The target is a restriction endonuclease domain-containing protein from Saprospirales, and the sequence used here may be just one domain of it.

Target sequence: MIAEIEMGHLATIRHQRAIKNIVFGLERLFQNGQIQLEPLPETDIDPGNSESKCPDVILQDNQKSTVPVIIEIATNRGAKTDFSKMRRLIDDTEYGIVEGFVLNFETGAWLKYSKELGIVEENPAWSDVLGLNLSEFIS

The starting binder, a 69-residue minibinder: SNLSPEEEAQELEYLVADLYMLLNLPGGGNTSDEDRATLEAIKARYKADGFMSRDDKRALRAILARQAQ

Here is the predicted structure of the unmutated complex.
């Protein structure tokens, strides 16, 4: 029990640290004008909807009111469920999502799904929308 | 198995995510050369066929079990 509590706490910190590092790195680029999408942590992308949709990180297009990029930070056990949910969110909704990423923070593996291409095999941390490698923010 | 069509589709989505996660491990993780070749072959067949055979599902699950040890 104590070891399980400590493992859960450490996993929570690792999860939040990944979110923070990605948001912080992207925010510097947004403020410098190098990207045109605003990074936001844990934001409900459809607040009028009874079913909450809060990706861990979004890239908001403030001019179009769309969410072109979403990023999920997952445990090894949860990554496939998060990826499946992300694919449905991208394919079945009208939020304007073009790219979705799952980082398995325990293994370092990335999964990428593109609305246009489906599952993207090559360079799964590379964002075509942002023109950068998201893994650069993870250390 | 007596899975519904929806449950079978969900099973396949999960196996495909697991397949790509294994293939995307940084530095190849601890995956042996033999297991990596098996994973690449499963991926190639899945891309060509749009489904995953029972034998390929079994092989993938065996690799996943080895990685969990």
């Amino acid at each position: 029990m104590i070891a399980e509590i400590e493992m859960g706490h450490l996993a929570t910190i690792r999860h939040q640290r990944a979110i923070k590092n990605i948001v912080f790195g992207l925010e510097r680029l947004f403020q410098n004008g190098q990207i045109q999408l605003e990074p936001l942590p844990e934001t409900d992308i459809d607040p009028g909807n009874s079913e909450s949709k809060c990706p861990d990180v979004i890239l908001q297009d403030n001019q179009k009111s769309t969410v072109p990029v979403i990023i999920e930070i997952a445990t090894n056990r949860g990554a496939k469920t998060d990826f499946s949910k992300m694919r449905r969110l991208i394919d079945d909704t009208e939020y304007g999502i073009v790219e979705g990423f799952v980082l398995n923070f325990e293994t370092g593996a990335w999964l990428k799904y593109s609305k246009e291409l489906g599952i993207v095999e090559e360079n799964p941390a590379w964002s075509d929308v942002l023109g950068l490698n998201l893994s650069e923010f993870i250390s | 198995s007596n899975l519904s069509p929806e449950e079978e589709a969900q099973e396949l989505e999960y196996l495909v995510a697991d397949l790509y996660m294994l293939l995307n491990l940084p530095g190849g993780g601890n995956t042996s050369d033999e297991d990596r070749a098996t994973l690449e072959a499963i991926k190639a067949r899945y891309k060509a066929d749009g489904f995953m055979s029972r034998d390929d599902k079994r092989a993938l699950r065996a690799i996943l079990a080895r990685q969990a040890q």

The site spans a target helix bearing Lys80, Thr81, Phe83, Ser84 and Arg87, and neighbouring strands and loops bearing Thr107 through Leu111, Ile119 and Glu121. The binder lays its first helix across this surface, the following loop reaches the target's Thr107 and Gly108, and lysines on its second helix meet the target's Glu121.

All structures and binding effects described here are computed predictions, and none has been measured. Each variant makes one substitution in the binder and is compared with the reference, the best design up to that point.

## Variant 1: Ala17Thr

Ala17Thr scores far below the starting design. Ala17, in the binder's first helix, rests against the target's Lys80. Threonine keeps that contact and reaches Phe83, while binder Glu13 gains a salt bridge to Arg87. However, binder Gln10 loses its hydrogen bond to Ser84, and Tyr14 leaves Thr81 and Ser84. A hydroxyl may be unwelcome between the target's aromatic ring and the hydrocarbon stem of its lysine.

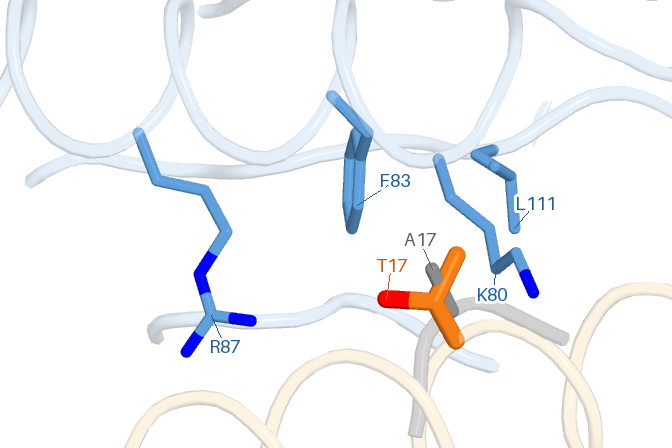
Ala17Thr near Lys80, Phe83, Arg87 and Leu111, with the old side chain in gray, the new one in orange and target residues in blue. Only one of the repeated predictions is pictured each time, with dashes for its possible hydrogen bonds; a bond that most other predictions lack is treated as absent in the text.

## Variant 2: Pro26His

With Pro26His comes a large predicted loss. Pro26 lies in the loop after the binder's first helix and sits against the target's Gly108. With histidine, the binder cannot be placed reliably on the target. Proline restricts the backbone and fits closely against a residue with no side chain, and a larger, freer histidine plausibly does neither.

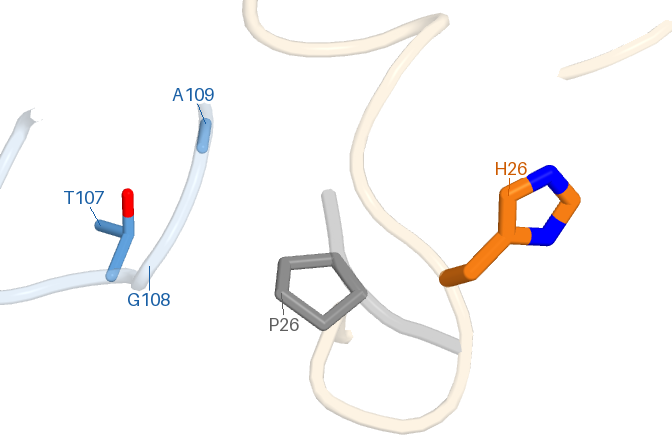
Pro26His laid onto the earlier design's pose, near the target's Thr107, Gly108 and Ala109.

## Variant 3: Tyr14Phe

Tyr14Phe scores above the starting design and becomes the reference. Both rings, projecting from the binder's first helix, lie against the target's Lys80, Thr81 and Ser84, so the contacts do not explain the gain. One possibility is that the tyrosine hydroxyl is partly shielded from water without finding a hydrogen-bond partner, a cost phenylalanine avoids.

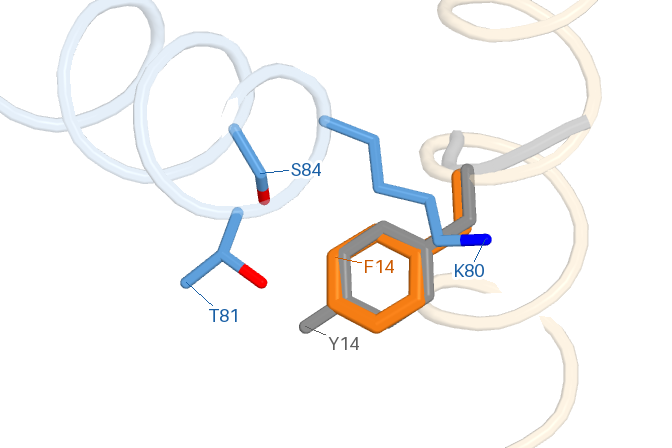
Tyr14Phe beside the target's Lys80, Thr81 and Ser84.

## Variant 4: Glu13Arg

Glu13Arg falls far below the Phe14 reference. In that design, Glu13 of the first helix hydrogen-bonds to the target's Ser84 and forms a salt bridge with Arg88. Arginine leaves the binding arrangement uncertain. Reversing the charge removes the salt bridge and brings a positive group toward the target's Arg87 and Arg88, where repulsion is likely.

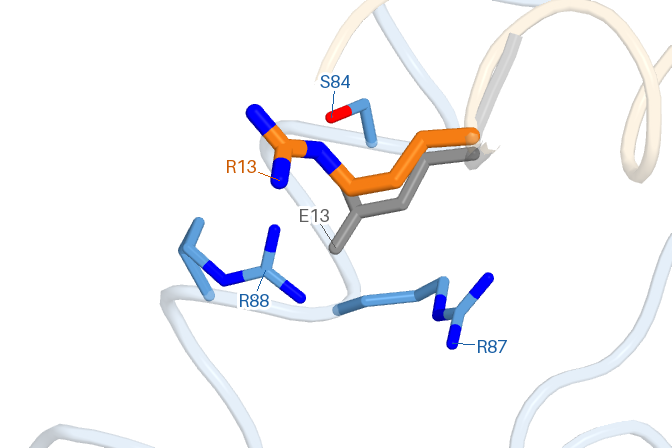
Glu13Arg laid onto the earlier design's pose, near the target's Ser84, Arg87 and Arg88.

## Variant 5: Val16Lys

The prediction for Val16Lys is a large loss. Val16, also in the first helix, only grazes the target's Ile119, yet the lysine variant has no dependable placement. So light a contact explains little. A long, positive side chain may be poorly accommodated between the target's nonpolar Ile119 and positive Arg87.

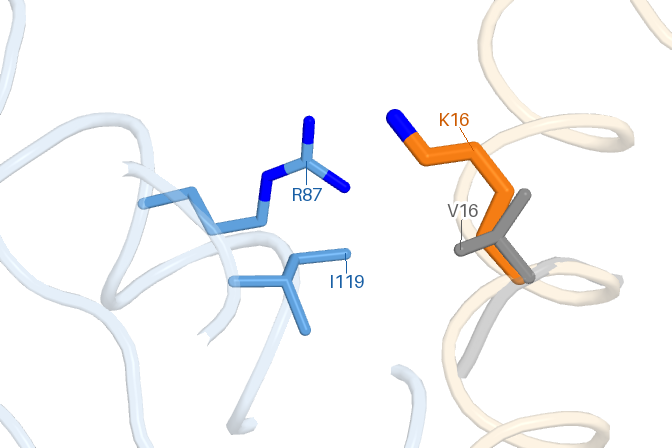
Val16Lys laid onto the earlier design's pose, near the target's Arg87 and Ile119.

## Variant 6: Pro26Gln

Pro26Gln scores far below the reference. The binder loop gives up proline's contact with the target's Gly108, and glutamine merely brushes Thr107. As with histidine, a flexible polar side chain seems a poor replacement for a compact ring that also shapes the backbone.

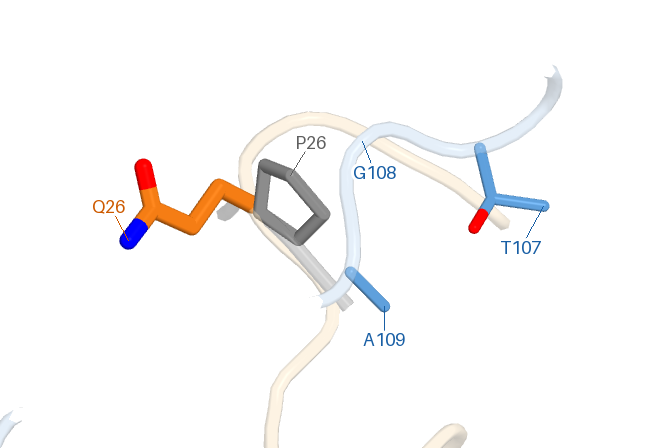
Pro26Gln beside the target's Thr107, Gly108 and Ala109.

## Variant 7: Tyr20Phe

Tyr20Phe brings a large predicted loss. At this first-helix position, either ring lies against the target's Ile119 and Glu121. Elsewhere, binder Met21 gains contact with Ala109 and Ala17 loses contact with Phe83, changes that hardly account for the size of the drop. The hydroxyl may matter because it can hydrogen-bond to the target's nearby glutamate. The same chemical change is favored at position 14, so its effect depends on the surroundings.

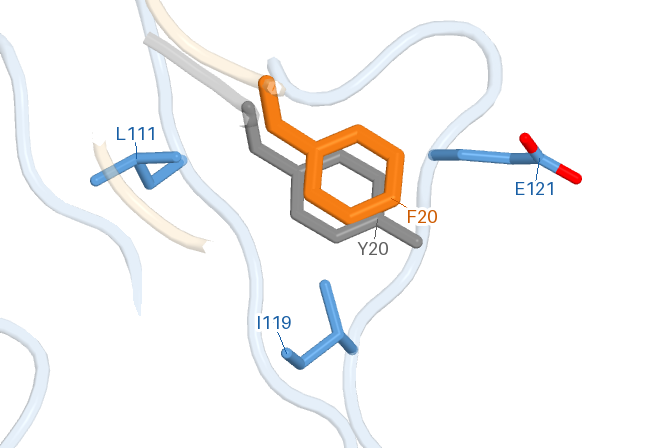
Tyr20Phe beside the target's Leu111, Ile119 and Glu121.

## Variant 8: Ala17Asp

Ala17Asp lands far below the reference. In the Phe14 background, Ala17 touches the target's Lys80 and Phe83, whereas aspartate yields no trustworthy model of the complex. A neighbouring lysine might seem to invite an acid, but this spot appears largely nonpolar, and removing water from a carboxylate is costly.

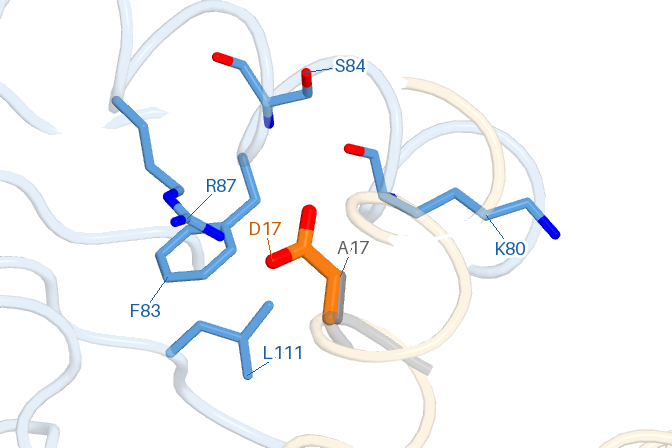
Ala17Asp laid onto the earlier design's pose, near the target's Lys80, Phe83, Ser84, Arg87 and Leu111.

## Variant 9: Glu13Ile

A large predicted loss follows Glu13Ile, and the binder's position becomes uncertain. Isoleucine can make neither the hydrogen bond to the target's Ser84 nor the salt bridge to Arg88. Since a neutral side chain fares badly too, repulsion alone cannot explain the results at this position. The glutamate's own interactions probably help hold the helix in place.

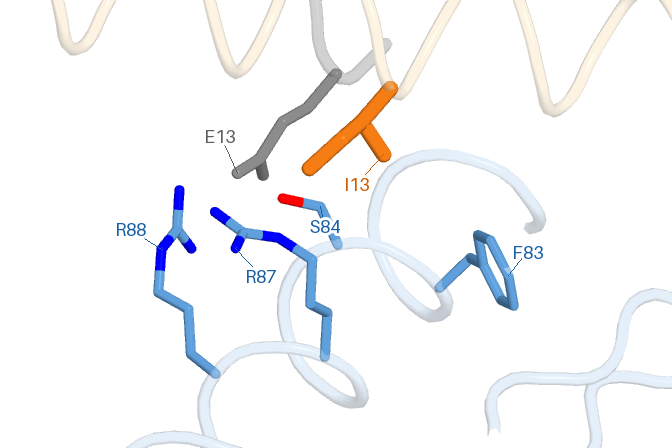
Glu13Ile beside the target's Phe83, Ser84, Arg87 and Arg88.

## Variant 10: Asp18Trp

Asp18Trp scores far below the reference. Asp18, in the first helix, lies against the target's Lys80 and pairs with its charge. With tryptophan, no reliable binding arrangement emerges. The substitution removes a salt bridge and adds considerable bulk, and either could be responsible.

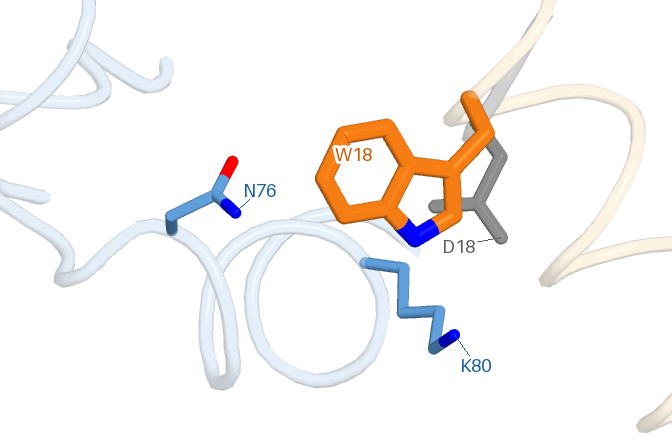
Asp18Trp laid onto the earlier design's pose, near the target's Asn76 and Lys80.

## Variant 11: Pro26His

Pro26His, now made in the Phe14 background, again gives a large predicted loss. Histidine makes no consistent contact with the target, where proline rests against Gly108. Phenylalanine at binder position 14 does not rescue the substitution, which suggests that the difficulty lies in the loop itself.

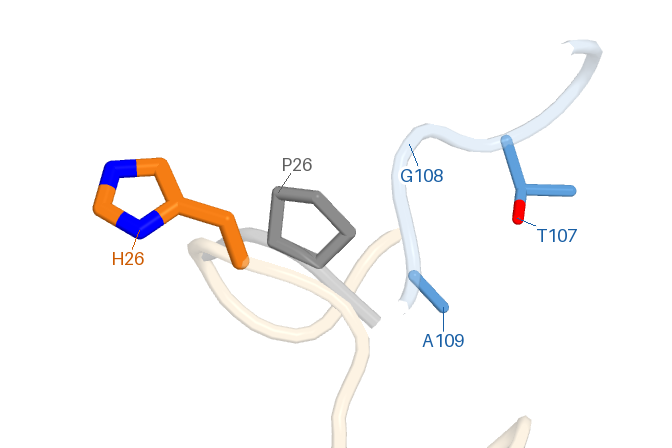
Pro26His beside the target's Thr107, Gly108 and Ala109.

## Variant 12: Phe14Leu

Phe14Leu scores about level with the reference, which keeps its phenylalanine. Leucine retains contact with the target's Lys80 but no longer reaches Thr81 or Ser84, while binder Gln10 gains a hydrogen bond to Arg88. An aromatic ring therefore seems dispensable here. Nonpolar contact with the lysine's stem may be what matters most, although the new hydrogen bond could be offsetting a loss.

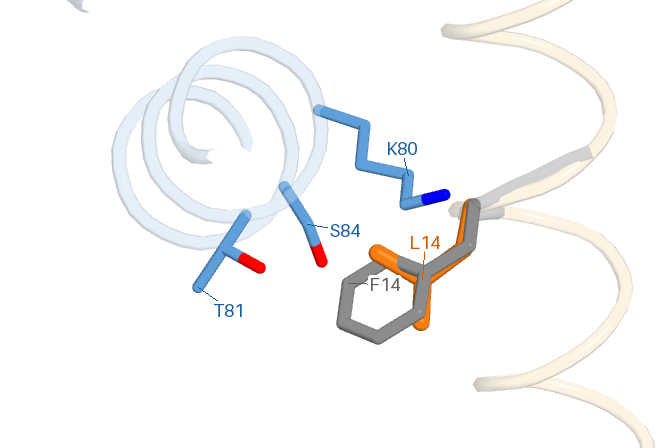
Phe14Leu beside the target's Lys80, Thr81 and Ser84.

## Variant 13: Ala17Gly

For Ala17Gly the predicted loss is large, and the binder has no well-defined placement. Glycine removes the methyl group that touches the target's Lys80 and Phe83, and it also tends to destabilize helices. Simply making room at this position brings no predicted benefit.

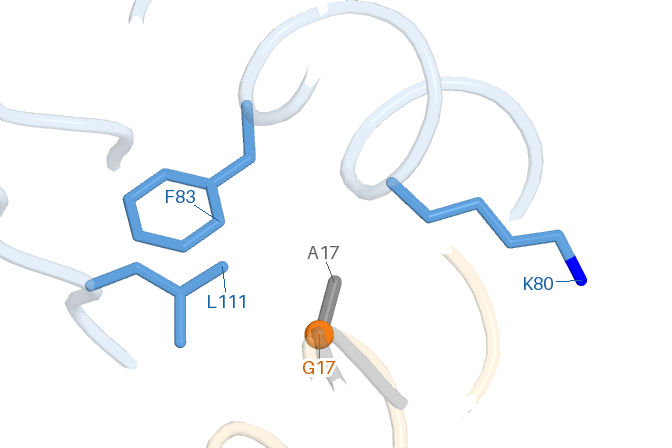
Ala17Gly laid onto the earlier design's pose, near the target's Lys80, Phe83 and Leu111.

## Variant 14: Ala17Ser

Ala17Ser also scores far below the reference, with the arrangement of the complex left in doubt. Serine is close to alanine in size, so crowding is an unlikely cause. More plausibly, it puts a hydroxyl where alanine offers a nonpolar surface to the target's Lys80 and Phe83, echoing the threonine result.

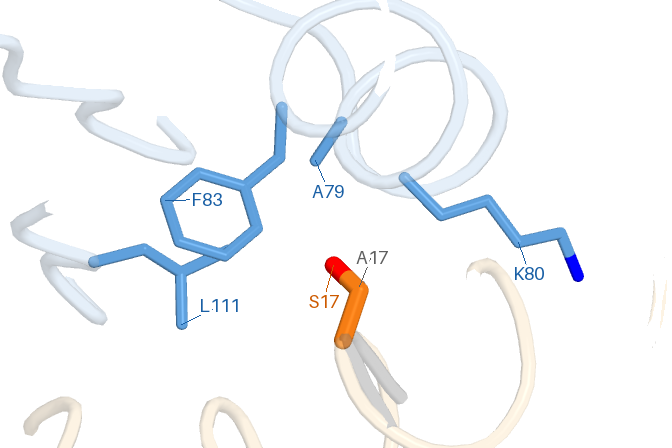
Ala17Ser laid onto the earlier design's pose, near the target's Ala79, Lys80, Phe83 and Leu111.

## Variant 15: Pro26Ser

Pro26Ser produces a large predicted loss. Serine loses proline's contact with the target's Gly108 and finds no lasting replacement. Binder Asn24 gains contact with Pro124 and Ala17 loses Phe83, suggesting a small shift along the interface. Because a small residue fares as badly as histidine and glutamine, the likely common cause is the loss of proline's ring and backbone constraint.

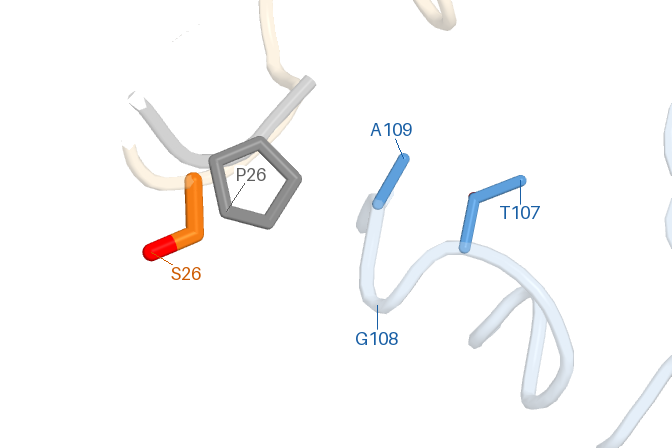
Pro26Ser beside the target's Thr107, Gly108 and Ala109.

## Variant 16: Lys43Ala

Lys43Ala drops far below the reference. Lys43 reaches from the binder's second helix to lie against the target's Glu121 and form a salt bridge. Alanine is too short to keep hold of the target, and binder Lys47 loses its own salt bridge to Glu121 as well. A new contact between binder Asn24 and the target's Pro124 does not compensate. The lysines appear to work together in securing this helix.

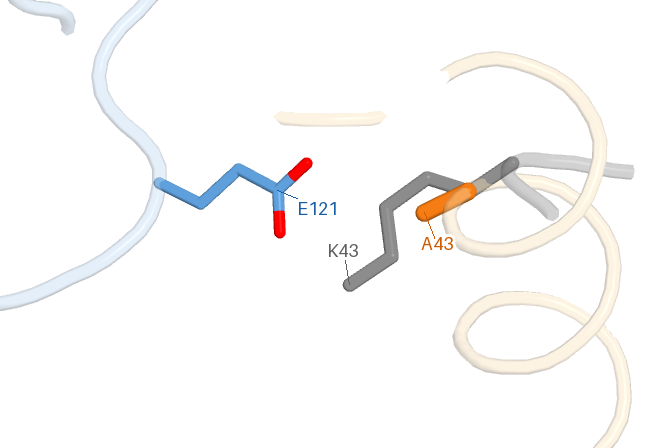
Lys43Ala beside the target's Glu121.

## Variant 17: Tyr20Asp

The predicted loss from Tyr20Asp is large, and the binder can no longer be positioned with confidence. Aspartate removes the ring that covers the target's Ile119 and Glu121, and places a negative charge near that glutamate. Together with the phenylalanine result, this suggests that the position benefits from tyrosine's combination of a broad ring and a hydrogen-bond donor.

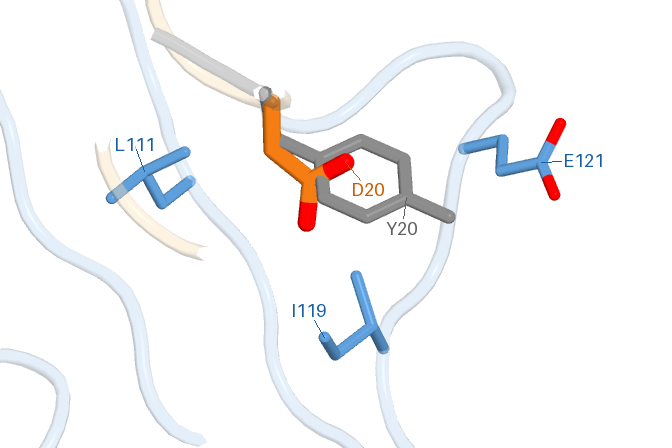
Tyr20Asp laid onto the earlier design's pose, near the target's Leu111, Ile119 and Glu121.

## Variant 18: Ala17Val

Ala17Val gives a predicted gain and becomes the reference, carrying Phe14 with it. Valine keeps alanine's contacts with the target's Lys80 and Phe83 and extends to Leu111. Binder Glu13 now lies against Phe83 and Ser84 and switches its salt bridge from Arg88 to Arg87, while Phe14 loses contact with Ser84 and Met21 with Ala79.

Valine probably fills a nonpolar hollow that alanine only partly occupies. Threonine has nearly the same shape, with a hydroxyl in place of one methyl, so its opposite outcome points to polarity as the difference, though threonine was tried in the Tyr14 background.

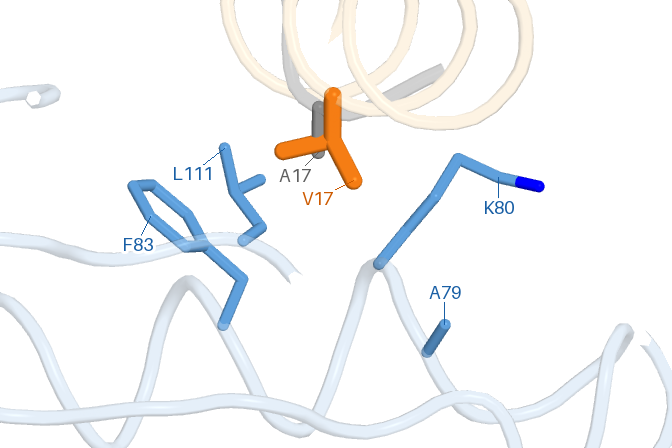
Ala17Val beside the target's Ala79, Lys80, Phe83 and Leu111.

## Variant 19: Met21Phe

Met21Phe leaves the prediction essentially unchanged and is not carried forward. In the reference, Met21 of the first helix lies against the target's Val102, Asn104, Ala109, Trp110 and Leu111. Phenylalanine keeps these contacts and adds Ala79, while binder Gln10 gains a hydrogen bond to Ser84 and Pro26 touches Ala109. This patch seems to accept either large nonpolar side chain, and additional contacts need not improve predicted binding.

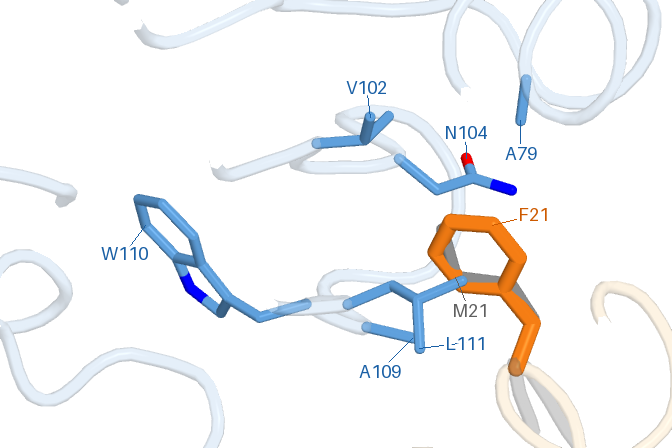
Met21Phe beside the target's Ala79, Val102, Asn104, Ala109, Trp110 and Leu111.

## The resulting design and what the target favors

The best design overall is variant 18, which combines Tyr14Phe and Ala17Val. It scores above the starting design, and its interface is predicted with confidence.

Final sequence: SNLSPEEEAQELEFLVVDLYMLLNLPGGGNTSDEDRATLEAIKARYKADGFMSRDDKRALRAILARQAQ

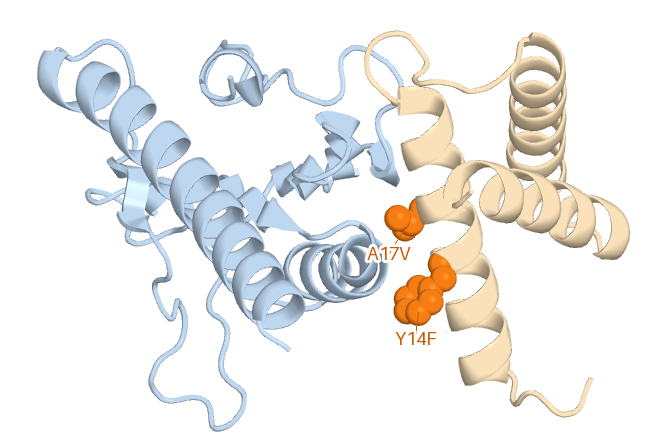
The whole final complex, with the target in pale blue, the binder in pale orange and the side chains that differ from the start as orange spheres.

The predictions favor a nonpolar strip along the binder's first helix. Position 17 does best with valine against the target's Lys80, Phe83 and Leu111. Position 14 takes phenylalanine or leucine against Lys80, and position 21 takes methionine or phenylalanine against the target's strands.

Around that strip, they favor matched polar groups. Binder Glu13 engages the target's Ser84 and Arg87, Asp18 pairs with Lys80, and Lys43 and Lys47 pair with Glu121. Binder Tyr20 covers Leu111 and Ile119 and, in the final model, hydrogen-bonds to Glu121. In the loop, proline is preferred at position 26, against the target's Gly108. Binder Asn24 hydrogen-bonds to the backbone of Trp110 and Leu25 touches Thr107, but neither is tested by substitution.

The predictions argue against glycine or polar side chains at binder position 17, lysine at 16, and replacing Tyr20 or Pro26. They also disfavor giving up the charges at 13, 18 and 43. Hydroxyls deserve individual attention on this target: the models prefer to do without one at 14 and 17, and to keep the one at 20, where the target's glutamate offers a partner.